Design review of a nanobody against a bacterial acyl-CoA thioester hydrolase

Target, acyl-CoA thioester hydrolase (possibly a single domain): MSIKLNKDEYKIFYPMQTRWADNDIYGHVNNVQYYAYFDSAVNRYLIEKGGLNIHDDGIVGFVVESKCQYFSPIAYPQTIHIGLRVLRLGNSSVTYEIGIFVEGETLPSAQGHFVHVFVDKQTNKSTAIPKNIHTALNMIQID

Starting nanobody: QVQLVESGGGLVQPGRSLRLSCAASGYSISRYAVAWYRQAPGKQRELVASITSRGSTDYADSVKGRFTISRDNGKNTVYLQMNSLKPEDTAVYYCNVLFPNYWGQGTQVTVSS

This is the structural model for those sequences.
């Protein structure tokens, strides 16, 4: 059973406005949409802090595992904050931990993880995380 | 009001040293990673050095062995000691506090004869 990680456990946050279209017929953000939030935060971090160049890099992060636990619903028009940290940083892989917080709340509405394995596009084999990306990931690794 | 103020930039000859400072006010930086980035004209901003809240450091390959990042939490300040400067180190240097993603205004470093 997972413990809810408090907001202060995360190393960086991205605010995001929920959209009308994110809500499903039951009036809440559809559970599938949470993975889009995770993916957006992770890739924003890699681009802005890690210098990922999606057009020129021959090495890509491939998601090999994802998980989301849902504690309370969120809905348009709430603003959320997506908290990100790195639980484990290896030579070719990284485990991100992600939390979804309604603005003003310190406990998450949802939390989960992504696992990336970095892959050489030509060989389709795992490869070392590029140095600039590894340095940026180290900045948000757990203490 | 939170401010990050970079200082210590200037014009220097190759082989010389500079020490950059990033002083924070209105906000304690002790809990967060701080990084130095640089941007040369026409180039993307690149990560130069980082220091975590626990003091772990990392460096771009181009500066490793020449640059040293350090922090003094008592003064709420982060430093970048830049030794053996080369013309390719010429850039505007920016301090960034990782969360809530504060940036300074930058300080110009120019290395030329």
């Amino acid at each position: 059973m997972s413990i809810k990680l408090n907001k202060d456990e995360y190393k960086i946050f991205y605010p995001m406005q929920t959209r009308w279209a994110d809500n499903d017929i039951y009036g809440h953000v559809n559970n599938v949409q949470y993975y889009a939030y995770f993916d957006s935060a992770v890739n924003r971090y890699l681009i802005e802090k890690g210098g990922l160049n999606i057009h020129d890099d021959g090495i890509v992060g491939f998601v090999v595992e994802s998980k989301c636990q849902y504690f309370s619903p969120i809905a348009y028009p709430q603003t959320i904050h997506i908290g990100l940290r790195v639980l484990r940083l290896g030579n070719s892989s990284v485990t991100y931990e992600i939390g979804i917080f309604v603005e003003g709340e310190t406990l998450p509405s949802a939390q989960g993880h992504f696992v990336h394995v970095f892959v050489d596009k030509q060989t389709n084999k795992s490869t070392a995380i590029p140095k600039n990306i590894h340095t940026a990931l180290n900045m948000i690794q757990i203490d | 009001q939170v401010q990050l103020v970079e200082s210590g930039g200037g014009l220097v000859q190759p082989g010389r040293s500079l020490r950059l400072s990033c002083a924070a006010s209105g906000y304690s930086i002790s809990r967060y990673a701080v990084a130095w980035y640089r941007q040369a004209p026409g180039k993307q901003r690149e990560l130069v050095a980082s220091i975590t809240s626990r003091g772990s450091t990392d460096y771009a390959d181009s500066v490793k062995g020449r640059f040293t990042i350090s922090r003094d939490n008592g003064k709420n300040t982060v430093y970048l000691q830049m030794n053996s400067l080369k013309p390719e180190d010429t850039a505007v240097y920016y301090c960034n506090v990782l969360f809530p993603n504060y940036w300074g205004q930058g300080t110009q470093v120019t290395v030329s004869s």

The site lies along the target's last helix, which carries Lys131, Thr135, Asn138, Met139 and Ile140, and the tail ending at Asp143. It also takes in target Ile12 and Phe13 on a strand and Lys49 on another helix. The nanobody starts with CDR1 at Met139, CDR2 along the last helix and tail, and CDR3 reaching the strand and Lys49.

All structures and binding effects described here are computed, and none has been measured. Numbering is sequential along each chain and follows no antibody scheme. Every replacement is in the binder, and each variant is built on and compared with the best design so far, called the reference.

1. Asn101Leu replaces a CDR3 asparagine that hydrogen-bonds to target Lys49. The variant ranks lower than the starting design and has no reliable pose. Leucine's side chain cannot accept a hydrogen bond, so the likely cost is a lost polar partner for the lysine.

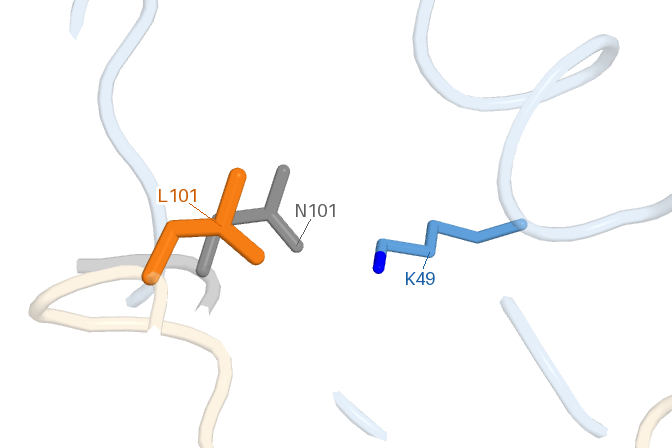
Asn101Leu is shown beside target Lys49, with the old side chain gray, the new one orange and the target blue. The close-ups each come from a single predicted structure, whose polar contacts are dashed; some don't hold up in repeat predictions, and the text doesn't count them.

2. Ala33Gly removes a CDR1 methyl group resting on target Met139, and Arg54Ser shortens a CDR2 residue that lies against target Asp143 and bonds to its backbone. Computed binding goes down, and the binder's placement is uncertain. Both replacements remove contacting atoms, so either could be responsible.

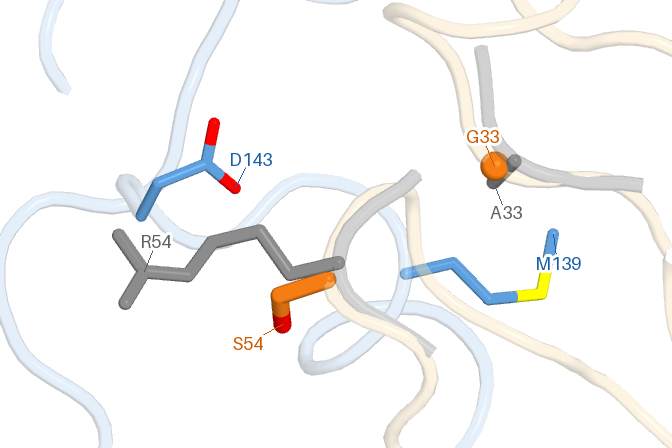
Arg54Ser and Ala33Gly appear with target Met139 and Asp143.

3. Ala33Phe and Leu98Tyr introduce aromatic rings where alanine meets target Met139 and the CDR3 leucine meets target Ile12, Met139 and Ile140. The predicted effect is negative, with no dependable pose. Crowding around Met139 is plausible, though neither ring is tested alone.

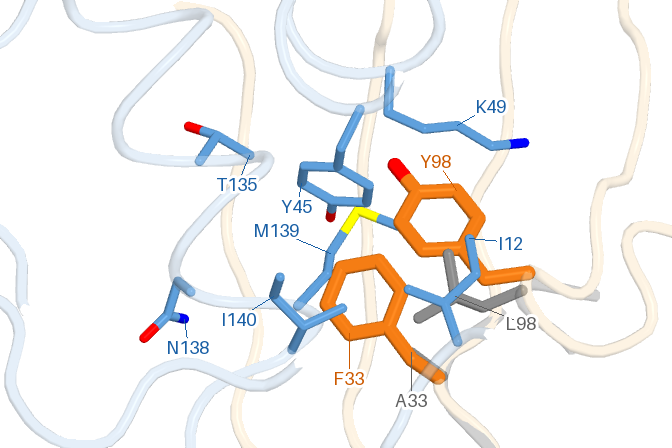
Leu98Tyr and Ala33Phe are overlaid on the earlier pose, near target Ile12, Met139 and Ile140.

4. Ser56Arg replaces a CDR2 serine that grazes target Asn138, while Leu98Val shortens the leucine against target Ile12, Met139 and Ile140. The variant ranks far higher and becomes the reference. Arg56 forms a salt bridge with target Asp143 and hydrogen-bonds to the target's Asn138 side chain and Asn138 and Gln141 backbone. Binder Asp58 also gains a bond to Asn138, while Val98 makes only light contacts. Arginine's reach, charge and hydrogen-bond donors probably explain the gain, but valine's share is not isolated.

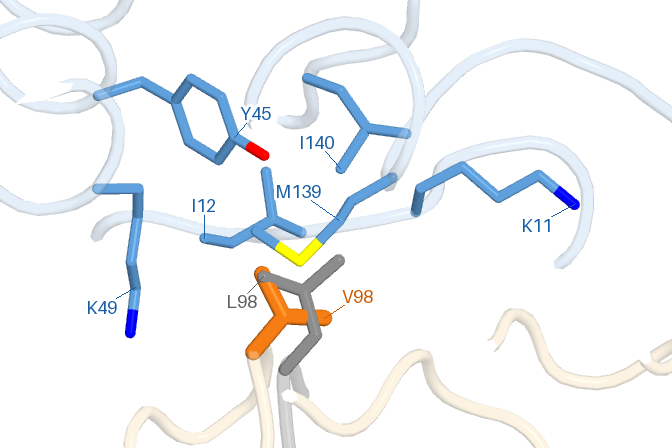
Leu98Val is shown among target Lys11, Ile12, Tyr45, Lys49, Met139 and Ile140.

5. Arg54Lys changes the residue lying against target Asp143, and Asn101Asp gives a charge to the hydrogen-bond partner of target Lys49. Computed binding goes up, and both replacements are kept. Lys54 retains the Asp143 contact, and Asp101 forms a salt bridge with Lys49. That pairing may outweigh repulsion from nearby target Glu48, although Lys54 could also contribute.

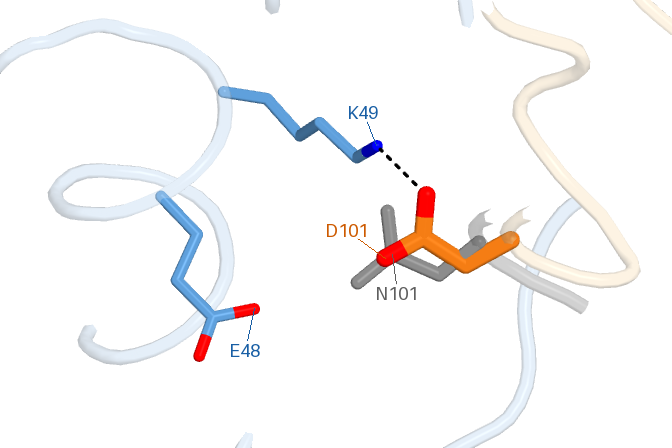
Asn101Asp appears beside target Glu48 and Lys49.

6. Asp58Leu and Asp101Phe make two acidic positions hydrophobic. In CDR2, Asp58 pairs with target Lys131, lies against Thr135 and bonds to Asn138, while Asp101 pairs with target Lys49. The combination is computed to be strongly unfavorable, and no clear binding geometry emerges. Depriving both lysines of their charge partners is the likely cause.

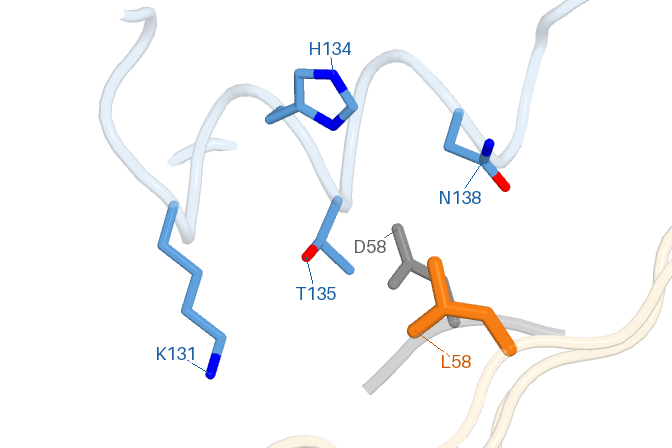
Asp58Leu is shown with target Lys131, His134, Thr135 and Asn138.

7. Tyr32Glu replaces a CDR1 tyrosine that brushes target Lys11, and Ser50Leu enlarges a CDR2 serine against target Met139. Computed binding is essentially unchanged, so the reference stays. Glu32 has no steady target contact. Leu50 reaches target Thr135 and Met139, but binder Ala33 loses its Met139 contact, suggesting that one packing interaction is traded for another.

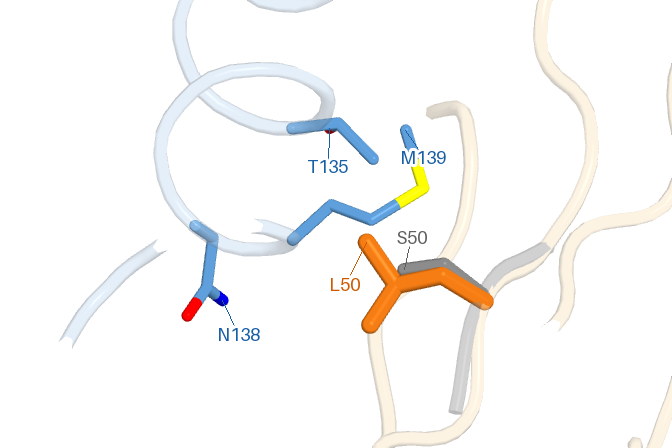
Ser50Leu appears with target Thr135, Asn138 and Met139.

8. Ala35Phe, Arg56Tyr, Asp58Thr and Val98Met span all three CDRs. In the reference, Ala35 grazes target Met139, Arg56 bonds to target Asn138 and the tail, Asp58 pairs with target Lys131, and Val98 rests on target Ile12. This variant ranks far lower and cannot be placed reliably. Lost salt bridges, added bulk or both may be responsible.

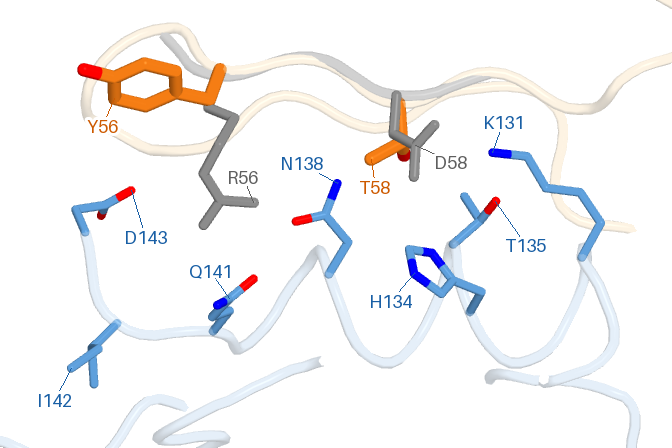
Arg56Tyr and Asp58Thr are overlaid on the earlier pose, near target Lys131, Asn138 and Asp143.

9. Ser50Ile, Arg56Gln, Asp58Arg and Asn96Leu alter, respectively, a contact with target Met139, salt bridges with target Asp143 and Lys131, and a hydrogen bond to target Lys49. The predicted effect is strongly negative, and the pose is unresolved. A positive charge facing Lys131 and the loss of one facing Asp143 are plausible causes, though the four effects cannot be separated.

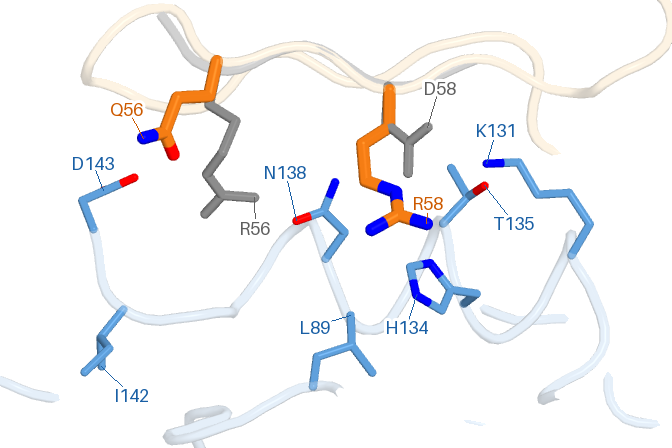
Arg56Gln and Asp58Arg are overlaid on the earlier pose, near target Lys131, Thr135, Asn138 and Asp143.

10. Ala33Leu alone enlarges the side chain resting on target Met139. Computed binding goes down sharply, with no trustworthy pose. Leucine is chemically suited to methionine, so lack of room is the likelier problem. Glycine and phenylalanine here also belong to lower-ranking variants, consistent with a close fit for alanine, although each comes with a second replacement.

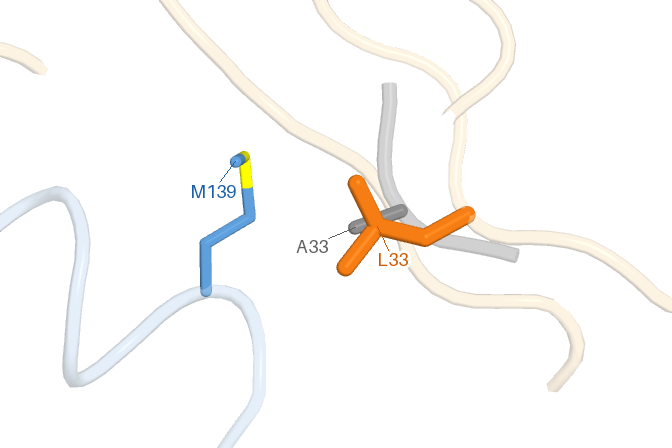
Ala33Leu is shown beside target Met139.

11. Thr52Ser removes a methyl group from a CDR2 residue in light contact with target Asn138, Met139 and Asp143. The replacement is computed to be favorable and enters the reference. Ser52 hydrogen-bonds to Asp143, binder Ala35 settles against Met139, and binder Ser50 bonds to target Asn138 and the Thr135 backbone. Binder Asp58 gives up its bond to Asn138. The smaller side chain may let CDR2 fit more closely along the helix.

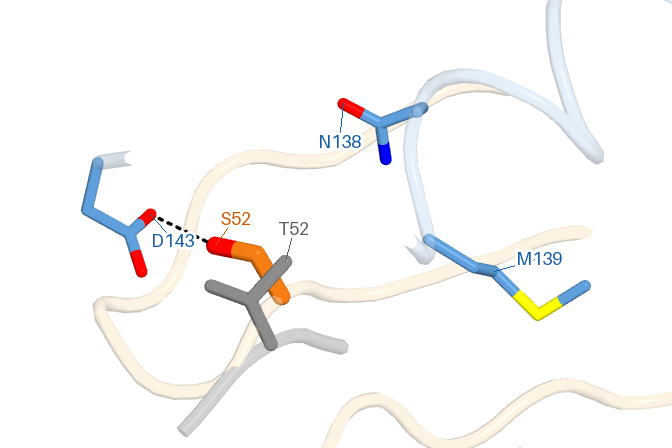
Thr52Ser appears with target Asn138, Met139 and Asp143.

12. Lys54Arg restores the original residue against target Asp143, and Asp101Leu replaces the acid paired with target Lys49. The variant ranks much lower and lacks a reliable pose. The lost salt bridge is the stronger suspect, since leucine at 101 is also unfavorable by itself in variant 1.

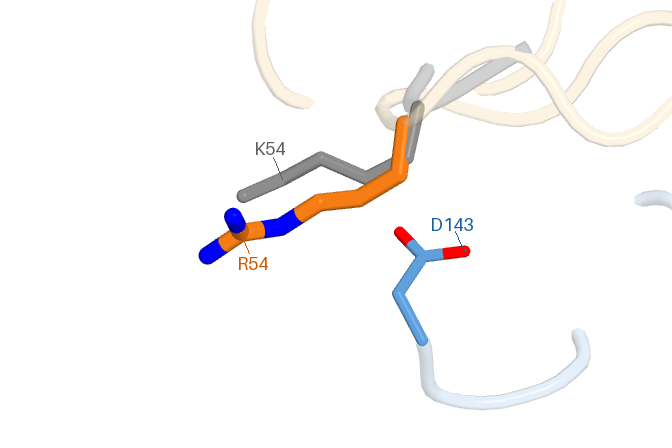
Lys54Arg is shown beside target Asp143.

13. Arg56Asp reverses the charge of the residue bonded to target Asn138, Gln141 and Asp143. Asp58Asn neutralizes one now bonded to target His134 and the Thr135 backbone. Computed binding goes down steeply. Asp56 only brushes Asn138, while Asn58 lies against Thr135 and bonds to Asn138. Binder Arg31, Tyr32 and Ser53 gain contacts with target Lys11, but binder Ala35, Tyr37 and Leu47 lose contacts elsewhere. Repulsion between Asp56 and the acidic tail may be shifting the nanobody.

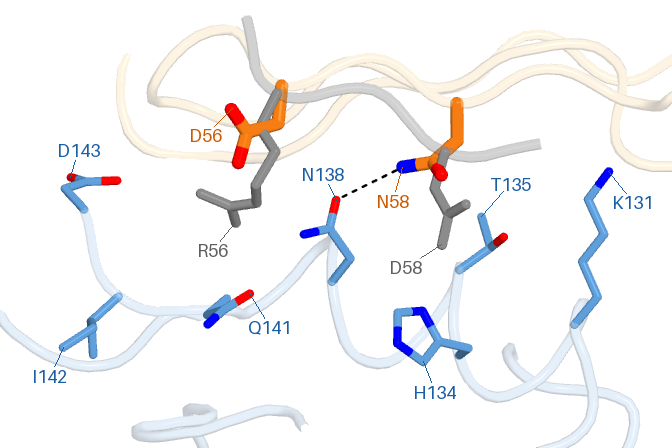
Arg56Asp and Asp58Asn appear with target His134, Thr135, Asn138, Gln141 and Asp143.

14. Asp58His replaces the acid contacting target His134, Thr135 and Asn138, and Phe99Ile replaces the CDR3 ring lying on target Ile12 and Phe13. The predicted effect is large and negative, with no convincing placement. Histidine may not reproduce aspartate's bonds, and isoleucine may cover the strand less well than a flat ring.

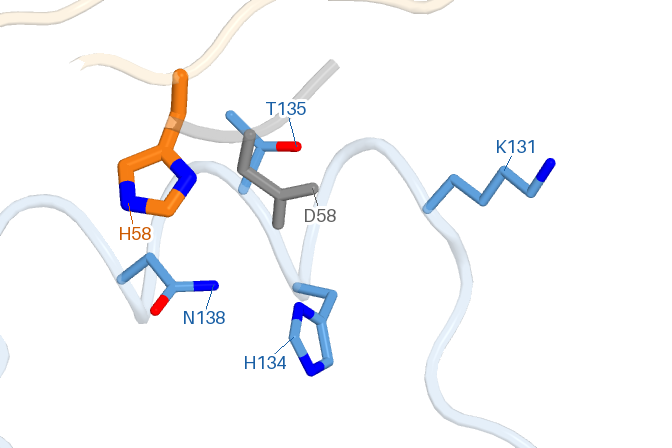
Asp58His is shown with target Lys131, His134, Thr135 and Asn138.

15. Ile51Val trims a CDR2 residue that grazes target Asn138, and Arg56Leu replaces the arginine linking that asparagine to the target's tail. The pair is computed to be highly unfavorable. Val51 has no steady contact, and Leu56 keeps only the bond from its own backbone to Asn138. Binder Ser50 and Ser52 lose bonds to target Asn138 and Asp143, and binder Ala35 leaves target Met139. New contacts from binder Tyr32 and Asp58 to target Lys11 and Thr135 apparently fail to compensate. Losing arginine's polar network is the likeliest cause.

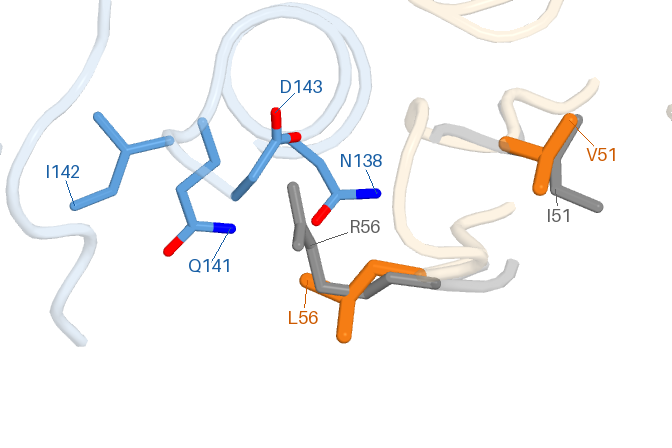
Arg56Leu and Ile51Val appear with target Asn138, Gln141, Ile142 and Asp143.

16. Ser28Thr, Thr57Ser, Tyr59Met and Phe99Tyr come together. Ser28 has no steady target contact, Thr57 and Tyr59 brush target Asn138 and Thr135 respectively, and Phe99 covers target Ile12 and Phe13. The variant ranks higher, and all four replacements are carried forward. Tyr99 preserves the strand contacts, Ser57 and Met59 touch only lightly, and Thr28 still makes no steady contact. Binder Asp58 gains a hydrogen bond to Thr135. These small differences do not clearly explain the gain or single out a replacement.

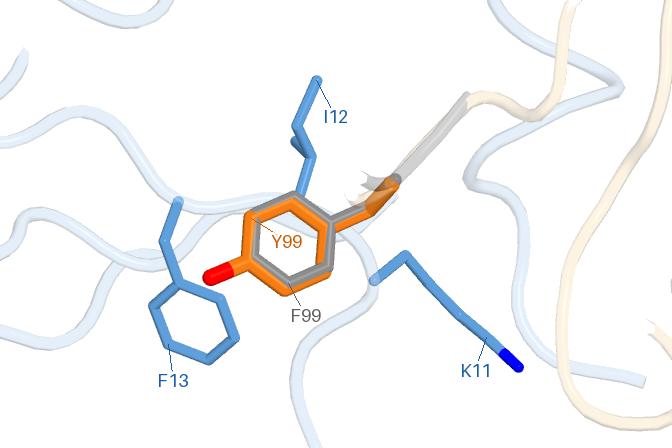
Phe99Tyr is shown with target Lys11, Ile12 and Phe13.

17. Ser50His replaces a serine that touches target Met139 and bonds to target Asn138 and the Thr135 backbone. Tyr99Leu removes the ring on target Ile12 and Phe13. Computed binding goes down markedly, and the pose is uncertain. Histidine may disrupt serine's bonds, though leucine at 50 is tolerated in variant 7, before those bonds appear. Losing the aromatic ring at 99 could also matter, as in variant 14.

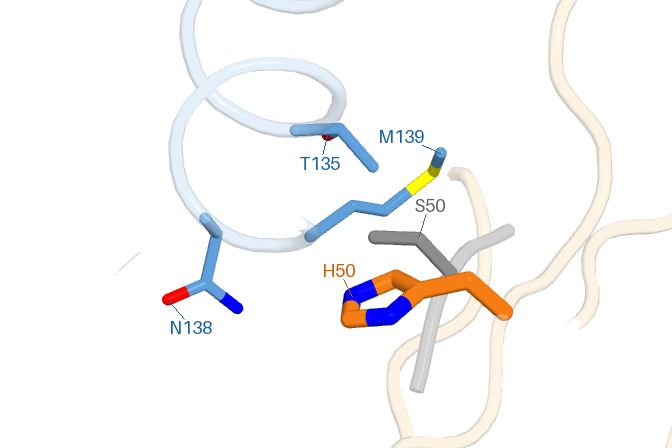
Ser50His appears with target Thr135, Asn138 and Met139.

The best design overall is variant 16, which ranks far higher than the start and has a confidently predicted interface. It carries Ser28Thr, Thr52Ser, Arg54Lys, Ser56Arg, Thr57Ser, Tyr59Met, Leu98Val, Phe99Tyr and Asn101Asp.

Final nanobody: QVQLVESGGGLVQPGRSLRLSCAASGYTISRYAVAWYRQAPGKQRELVASISSKGRSDMADSVKGRFTISRDNGKNTVYLQMNSLKPEDTAVYYCNVVYPDYWGQGTQVTVSS

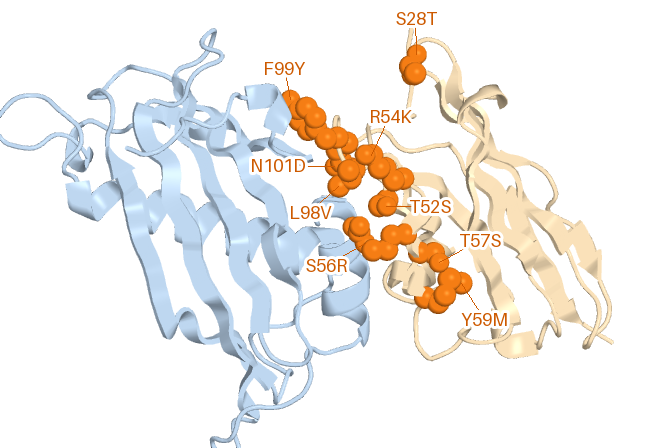
The whole final complex shows the target in pale blue and the binder in pale orange, with side chains that differ from the start as orange spheres.

Against the target's last helix and tail, the predictions favor a polar CDR2. Binder Arg56 spans target Asn138 to Asp143, binder Asp58 engages target Lys131, His134 and Thr135, and small hydroxyl side chains at binder positions 50, 52 and 53 add hydrogen bonds. Serine at 52 is the only gain isolated by a single replacement.

Around target Met139, the predictions favor compact nonpolar side chains, namely binder Ala33, Ala35 and Val98, with framework Leu47 against target Thr135 and Ala136. They also favor an aromatic ring at binder position 99 over target Ile12 and Phe13, and polar partners for target Lys49, supplied by binder Asn96 and Asp101.

The clearest things to avoid are extra bulk at binder position 33 and a hydrophobic residue at 101. Every variant that gives up binder Arg56, Asp58 or the ring at 99 also ranks far lower, so the predictions favor keeping all three, although that evidence comes entirely from combined replacements.